The starting design was a 112-residue nanobody (VHH) directed at a bacterial DUF1330 domain-containing protein, and it had no reliable modelled position on that target. All structures and binding outcomes described here came from prediction, and none was tested experimentally.

Target sequence (possibly one domain of the protein): MTALIVIELTVKNGDKLKEYSAQTPAILKKFNGELLIKGKTSQLHDSANLSPAYDTMVVFQFPSKEDASAWYNSPEYQELLGLRDEAMSSTFKLLA

Starting nanobody sequence: EVQLVESGGGLVQAGGSLRLSCVASGITFGFAQAAWYRQPPGNERDWVATINRLGIEYADSVKGRFTVSRDNAKNTLYLQMNSLEPEDTATYYCWDSWYEIWGQGTLVTVSS

Modelled complex:
């Protein structure tokens, strides 16, 4: 069954984000991941300010939950986590 | 080095045609969406067309006259411009949404 990785983020360092983002498409392709959507978000409702003030959403689509998990846990992607965390504040959620 | 380079602009008579190219280097062009924009002299940059996984959309002012295509093997996006009008005179830019980068532009001048 198709699985999604839903990412919400705010940029911390634009140059680091460019460096990170340049590497991610090639890794995603190895696990059959595709970009479903990337966009700026506007808050419509947030009861009692419970969520972080992220302003960007990215969604990747995978053929299966196993492919999505294999991508995230891959050595190639995991090597990028330091750079990712310098580049942006984010949450990653698997929707399967 | 990551860049987009447009080419194919020039001077053309009204009613004529041009094909613009946008060659990408240092990136996987077309991972997300790519677009063509144009900036008429003394005006703001206007959206022309977008290509993504769902298809291609065009601004009303160019629909039926302009066609976007992509050659992934050459990492190149094309804009075929037919039935050109003086109002199409502008610097044309390509843009990639994933990398958030612009080309330097190529000038198209359409004369009467």
């Amino acid at each position: 069954m198709t699985a999604l990785i839903v990412i919400e983020l705010t940029v911390k360092n634009g140059d680091k984000l460019k460096e990170y983002s340049a590497q991610t498409p090639a890794i995603l392709k190895k696990f059959n991941g595709e970009l479903l959507i990337k966009g700026k978000t506007s808050q419509l409702h947030d009861s009692a300010n419970l969520s972080p003030a992220y302003d960007t959403m990215v969604v990747f689509q995978f053929p299966s939950k196993e492919d999505a998990s294999a991508w995230y846990n891959s050595p190639e992607y995991q090597e990028l986590l330091g750079l990712r965390d310098e580049a942006m504040s984010s949450t990653f959620k698997l929707l399967a | 080095e990551v860049q987009l380079v447009e080419s194919g602009g020039g001077l053309v008579q009204a009613g004529g045609s041009l094909r613009l190219s946008c060659v990408a280097s240092g990136i996987t062009f077309g991972f997300a969406q790519a677009a063509w924009y144009r900036q008429p002299p003394g005006n703001e940059r206007d959206w022309v067309a977008t290509i993504n996984r769902l298809g291609i959309e065009y601004a009303d002012s160019v629909k039926g006259r302009f066609t976007v295509s992509r050659d992934n093997a050459k990492n190149t996006l094309y804009l075929q411009m037919n039935s050109l009008e003086p109002e199409d005179t502008a610097t044309y830019y390509c843009w990639d949404s994933w990398y958030e980068i612009w080309g330097q532009g190529t000038l198209v001048t359409v004369s009467s």

Residues were numbered sequentially along each chain, without an antibody numbering scheme. Each round was compared with the baseline, the best design up to that point.

Round 1 combined Phe31Met in CDR1 with Arg53Asp in CDR2, and the predicted effect was negative. A flexible side chain replaced an aromatic ring, and the charge at position 53 was reversed. Neither design was placed with confidence, so no contact could explain the decline.

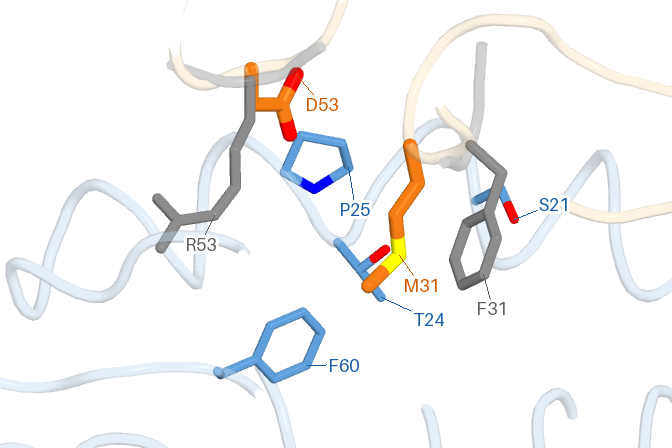
Phe31Met and Arg53Asp near target Ser21, Thr24, Pro25 and Phe60, with the old binder laid onto the new pose, old side chains in gray, new ones in orange and target residues in blue. In every panel, a dashed line is a polar contact in that particular model; the text counts only contacts that most of the models share.

In round 2, Ser97Glu and Tyr99Arg had a negative predicted effect. They put opposite charges into CDR3 in place of a small polar residue and an aromatic one, with no dependable target partner for either.

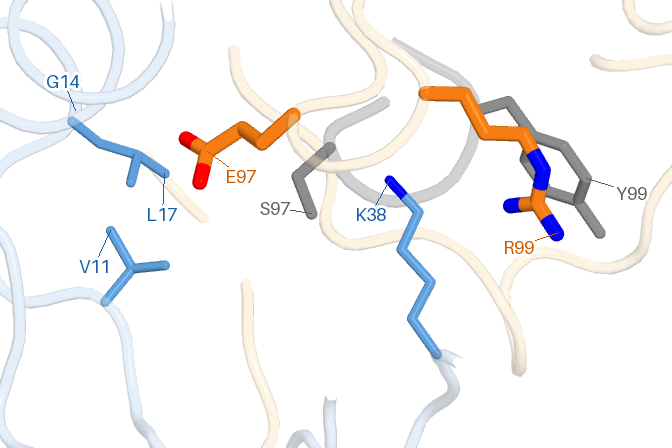
Ser97Glu and Tyr99Arg with target Val11, Gly14, Leu17 and Lys38, the old binder overlaid on the new pose.

Round 3 paired Phe31Gln with Trp98Ile, for a negative predicted effect. CDR1 and CDR3 each lost an aromatic side chain, and the nanobody's position remained unresolved.

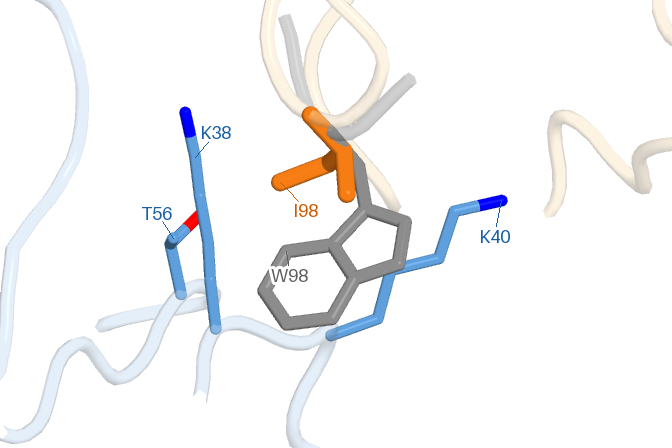
Trp98Ile with target Lys38, Lys40 and Thr56, the old binder superimposed on the new pose.

For Phe31Ile and Arg53His, in round 4, the predicted effect was negative. Position 31 stayed hydrophobic but became branched, while position 53 became shorter and mostly uncharged. No trustworthy contacts were available to interpret the result.

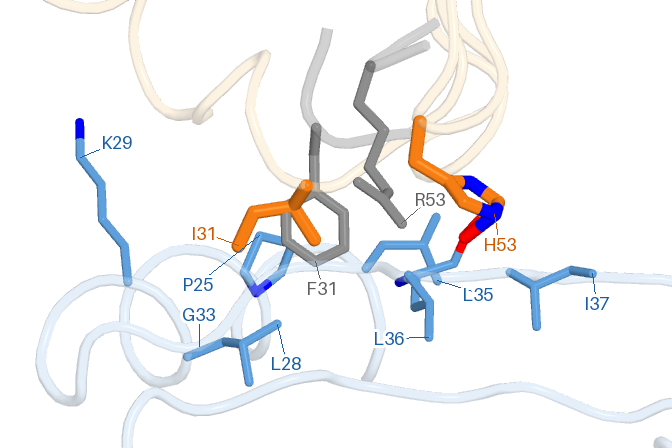
Phe31Ile and Arg53His with target residues including Pro25, Leu28, Leu35 and Leu36.

Round 5 introduced Arg53Trp and Trp98Leu, with a negative predicted effect. Adding an indole ring to CDR2 while removing one from CDR3 did not settle the nanobody on a site.

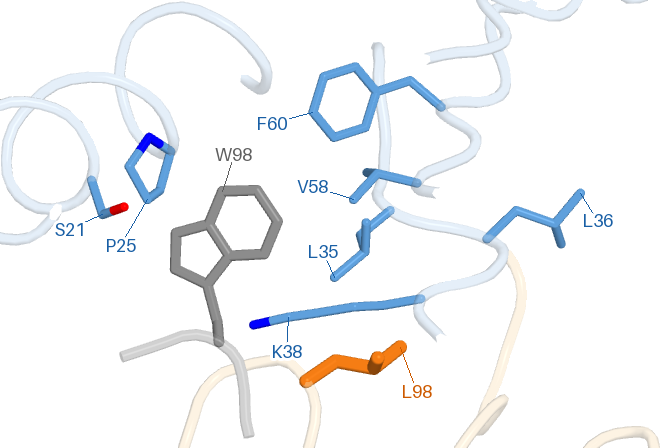
Trp98Leu with target residues including Ser21, Pro25, Leu35 and Phe60.

The predicted effect of Phe31Val and Tyr99Leu, in round 6, was neutral. Both aromatic residues became smaller aliphatic ones, and the starting design remained the baseline. Since neither design had a defined interface, the tie said little about what these positions would tolerate within one.

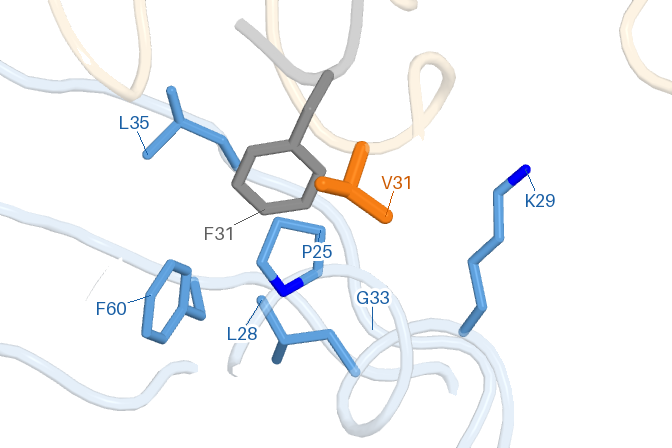
Phe31Val with target residues including Pro25, Leu28, Leu35 and Phe60.

Round 7 tested Phe31Glu with Arg53Tyr, and the predicted effect was negative. Gaining an acid in CDR1 and losing a base in CDR2 made the loops more acidic overall, but the placement was too uncertain to link this to any target charge.

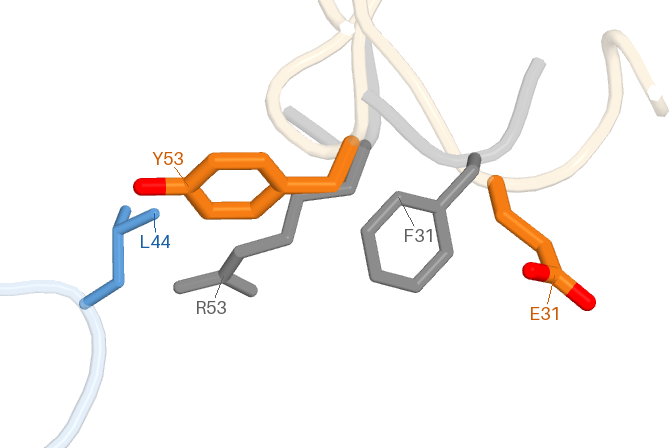
Phe31Glu and Arg53Tyr with target Leu44, the old binder laid onto the new pose.

Phe31Tyr and Tyr99Asn gave a negative predicted effect in round 8. The first added a hydroxyl to the ring, and the second exchanged a ring for a short amide. No reliable contact was seen before or after.

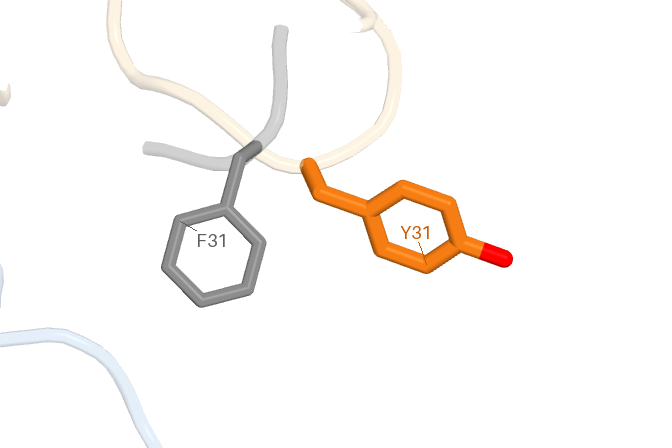
Phe31Tyr, with the old binder overlaid on the new pose and no target residue near enough to draw.

In round 9, the predicted effect of Ser97Gly and Glu100Pro was negative. Glycine loosens a backbone, whereas proline restricts it and lacks an amide hydrogen, so the pair may have reshaped CDR3. The unresolved binding mode left that possibility unconfirmed.

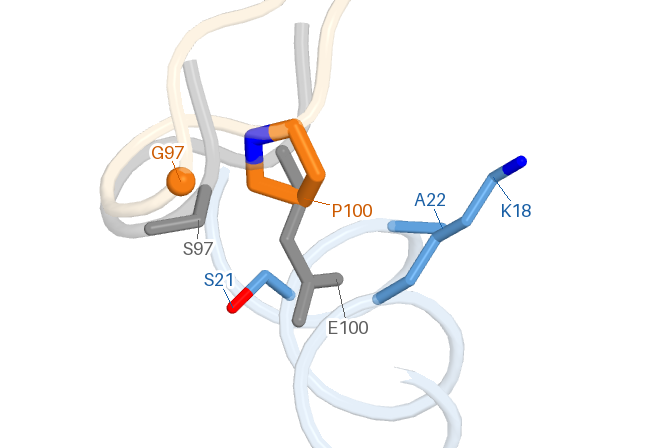
Ser97Gly and Glu100Pro with target Lys18, Ser21 and Ala22, the old binder superimposed on the new pose.

Round 10 combined Phe31Val with Ala32Gln and had a negative predicted effect. The neighboring CDR1 changes shrank one side chain and made the other longer and polar. Valine had also been present in the neutral round 6, but its partner change differed and neither variant was confidently docked, so the glutamine could not be singled out.

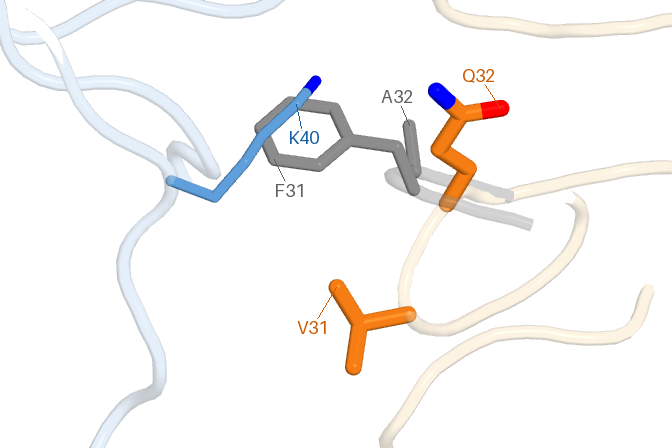
Phe31Val and Ala32Gln with target Lys40, the old binder laid onto the new pose.

With Phe31Tyr and Tyr99Lys, in round 11, the predicted effect was negative. A long cationic side chain at position 99, like the amide in round 8, left the nanobody without a settled position.

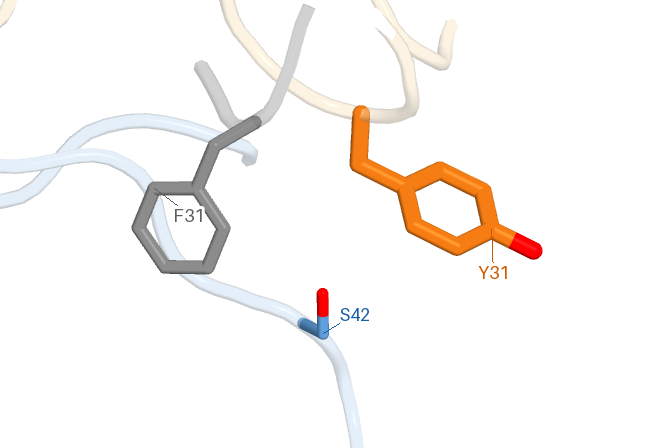
Phe31Tyr with target Ser42, the old binder overlaid on the new pose.

Round 12 introduced Asn52Ser in CDR2 and Ser97Trp in CDR3, and the predicted effect was strongly positive. The nanobody now adopted a defined pose, in which Ser52 lightly brushed target Leu36 and Ile37, and the backbone of Trp97 formed a hydrogen bond to target Lys38. These target residues lay in a strand.

Neither new side chain made extensive contact, which suggested an indirect effect. The smaller serine may have let CDR2 approach the strand, or tryptophan may have altered the shape of CDR3, but the two changes were not tested separately. Both were carried forward in the new baseline.

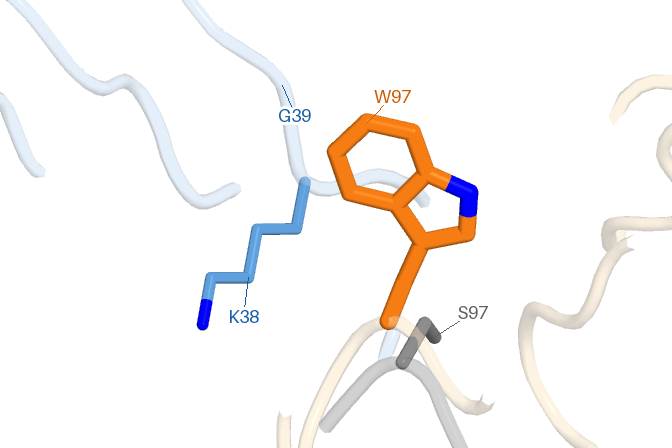
Ser97Trp with target Lys38 and Gly39.

In round 13, Phe29Met and Tyr99Phe had a strongly negative predicted effect. In the baseline, binder Phe29 in CDR1 rested against target Pro25 and Leu28, in a helix, and Leu35, in a strand. Binder Tyr99 only grazed the helix at Ser21, Ala22 and Pro25. The variant lost its defined pose. A rigid, flat ring may have covered this hydrophobic patch better than flexible methionine, although the loss of the tyrosine hydroxyl could also have been responsible.

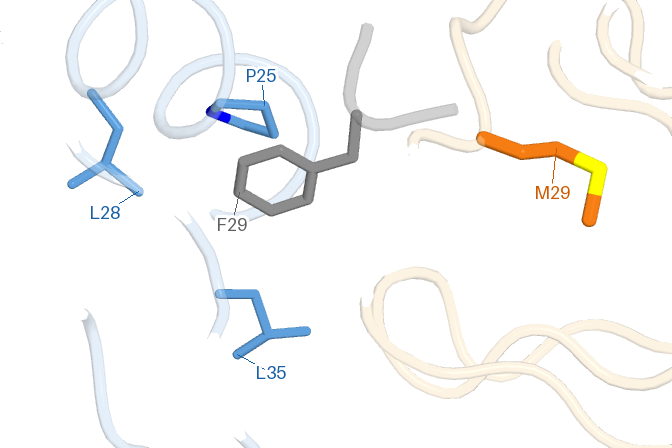
Phe29Met with target Pro25, Leu28 and Leu35, the variant laid onto the earlier design's pose.

Round 14 paired Ile56Thr with Tyr99Phe, and the predicted effect was negative by a wide margin. Ile56, in CDR2, had no persistent target contact, and Tyr99 had only its slight contact with the helix, yet the variant could no longer be placed reliably. The contacts did not explain so large a loss. Tyr99Phe was common to rounds 13 and 14, which raised the possibility that the hydroxyl mattered, but it was never the sole change.

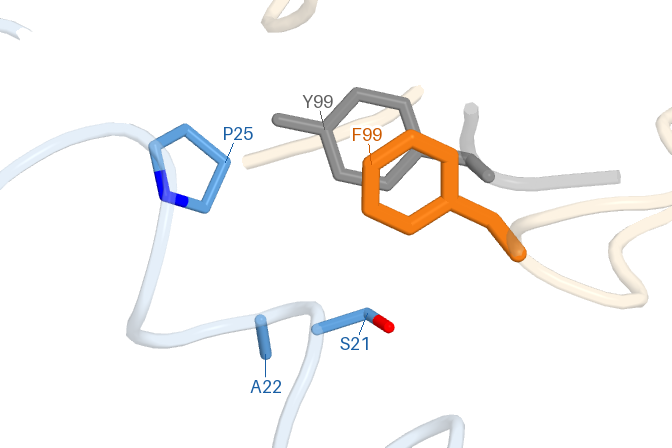
Tyr99Phe with target Ser21, Ala22 and Pro25.

Trp98Glu and Tyr99Arg, in round 15, produced a large negative predicted effect. Binder Trp98 had lain against target Ser21, Pro25, Leu35 and Phe60, spanning helix and strands. Its side chain donated a hydrogen bond to the backbone of Ser21, and its own backbone was hydrogen-bonded to Lys38. After the changes, no dependable pose remained.

Tryptophan suited this site because it combined a broad nonpolar face with a ring NH. Glutamate offered neither and would have brought a charge into largely hydrophobic surroundings. That was a plausible cause, though arginine replaced the lightly engaged Tyr99 at the same time.

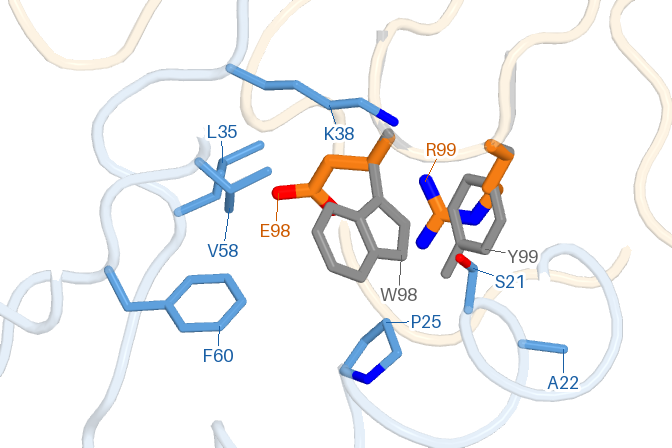
Trp98Glu and Tyr99Arg with target residues including Ser21, Pro25, Leu35, Lys38 and Phe60, the variant superimposed on the earlier design's pose.

For round 16, Phe29Ser with Trp97Ala, the predicted effect was strongly negative, and the binding mode again became uncertain. Serine was too small and polar to reproduce the contact of Phe29 with target Pro25, Leu28 and Leu35. Position 97 had reached Lys38 through its backbone, which alanine retained in principle. The contacts therefore pointed to position 29 as the likelier source of the loss.

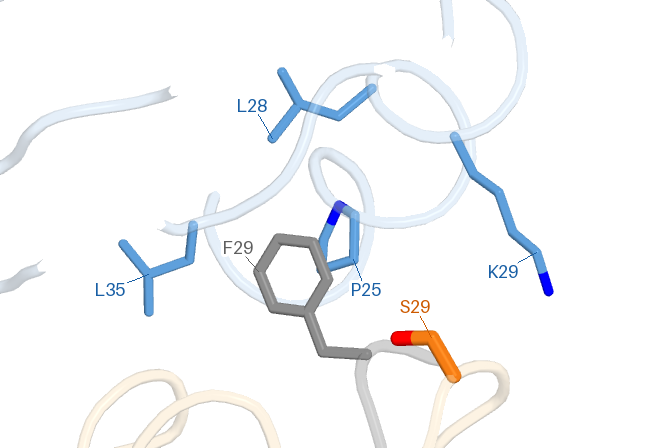
Phe29Ser with target Pro25, Leu28, Lys29 and Leu35, the variant overlaid on the earlier design's pose.

Round 17 combined Arg53Gly with Trp97Ala, and the predicted effect was positive. Binder Arg53 had leaned against target Glu34 and Leu36, forming a salt bridge with Glu34 and a hydrogen bond to Gln61. Gly53 gave these up and made a main-chain hydrogen bond with the backbone of Leu36. Ala97 kept the backbone bond to Lys38, and binder Thr28 gained contact with target Lys29.

Glycine may have given CDR2 the room and flexibility to meet the strand directly, although the gain could not be assigned to one change. The indole at position 97 was evidently dispensable in this context, which strengthened the case against Phe29Ser in round 16. Both changes were kept.

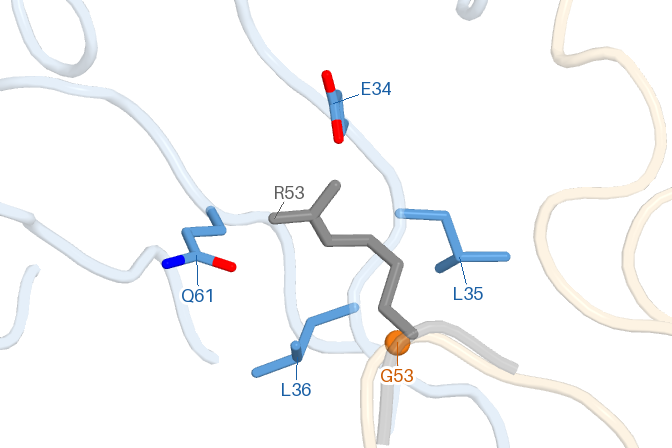
Arg53Gly with target Glu34, Leu35, Leu36 and Gln61.

The round 17 design was the best overall, differing from the start by Asn52Ser, Arg53Gly and Ser97Ala. It was predicted to bind far better than the starting design, with moderate confidence in the modelled interface.

Final nanobody sequence: EVQLVESGGGLVQAGGSLRLSCVASGITFGFAQAAWYRQPPGNERDWVATISGLGIEYADSVKGRFTVSRDNAKNTLYLQMNSLEPEDTATYYCWDAWYEIWGQGTLVTVSS

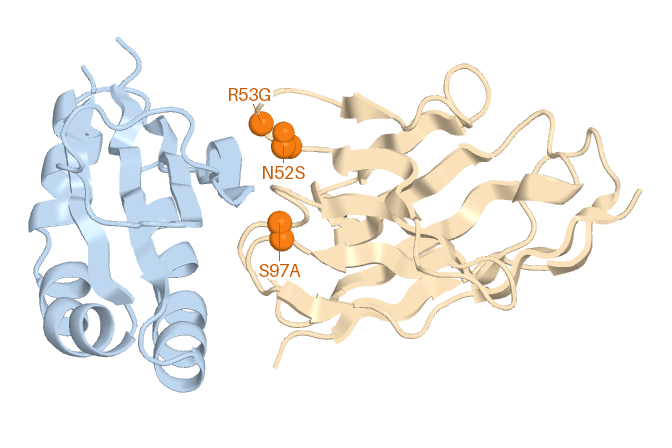
The whole final complex, with the target in pale blue, the binder in pale orange and side chains that differ from the start as orange spheres.

Overall, the predictions favored a binder that covered the hydrophobic surface between the target's helix and strands with large aromatic side chains. Binder Phe29 lay over target Pro25, Leu28 and Leu35, while Trp98 covered Pro25, Leu35 and Phe60 and hydrogen-bonded to the Ser21 backbone. Smaller binder residues extended this surface, with Thr28 against Pro25, Ala26 and Lys29, Ala32 against Leu35, and hydrophobic Leu54 against Leu36 and Ile37.

Along the target strand, the favored design used backbone hydrogen bonds and small side chains, with serine at binder position 52, glycine at 53 and alanine at 97. Gly53 paired with target Leu36, and the backbones of Ala97 and Trp98 bonded to Lys38. That lysine was also met by a polar and an acidic side chain: binder Gln33 lay against it and bonded to its backbone, and Glu100 formed a salt bridge with it.

The predictions disfavored variants that replaced Phe29 with methionine or serine, put a charge in place of Trp98, or exchanged Tyr99 in the docked design. The arginine salt bridge to target Glu34 was not needed. Because every round made two changes, these preferences were inferences, best supported at positions 29 and 98, where the outcomes and the modelled contacts agreed.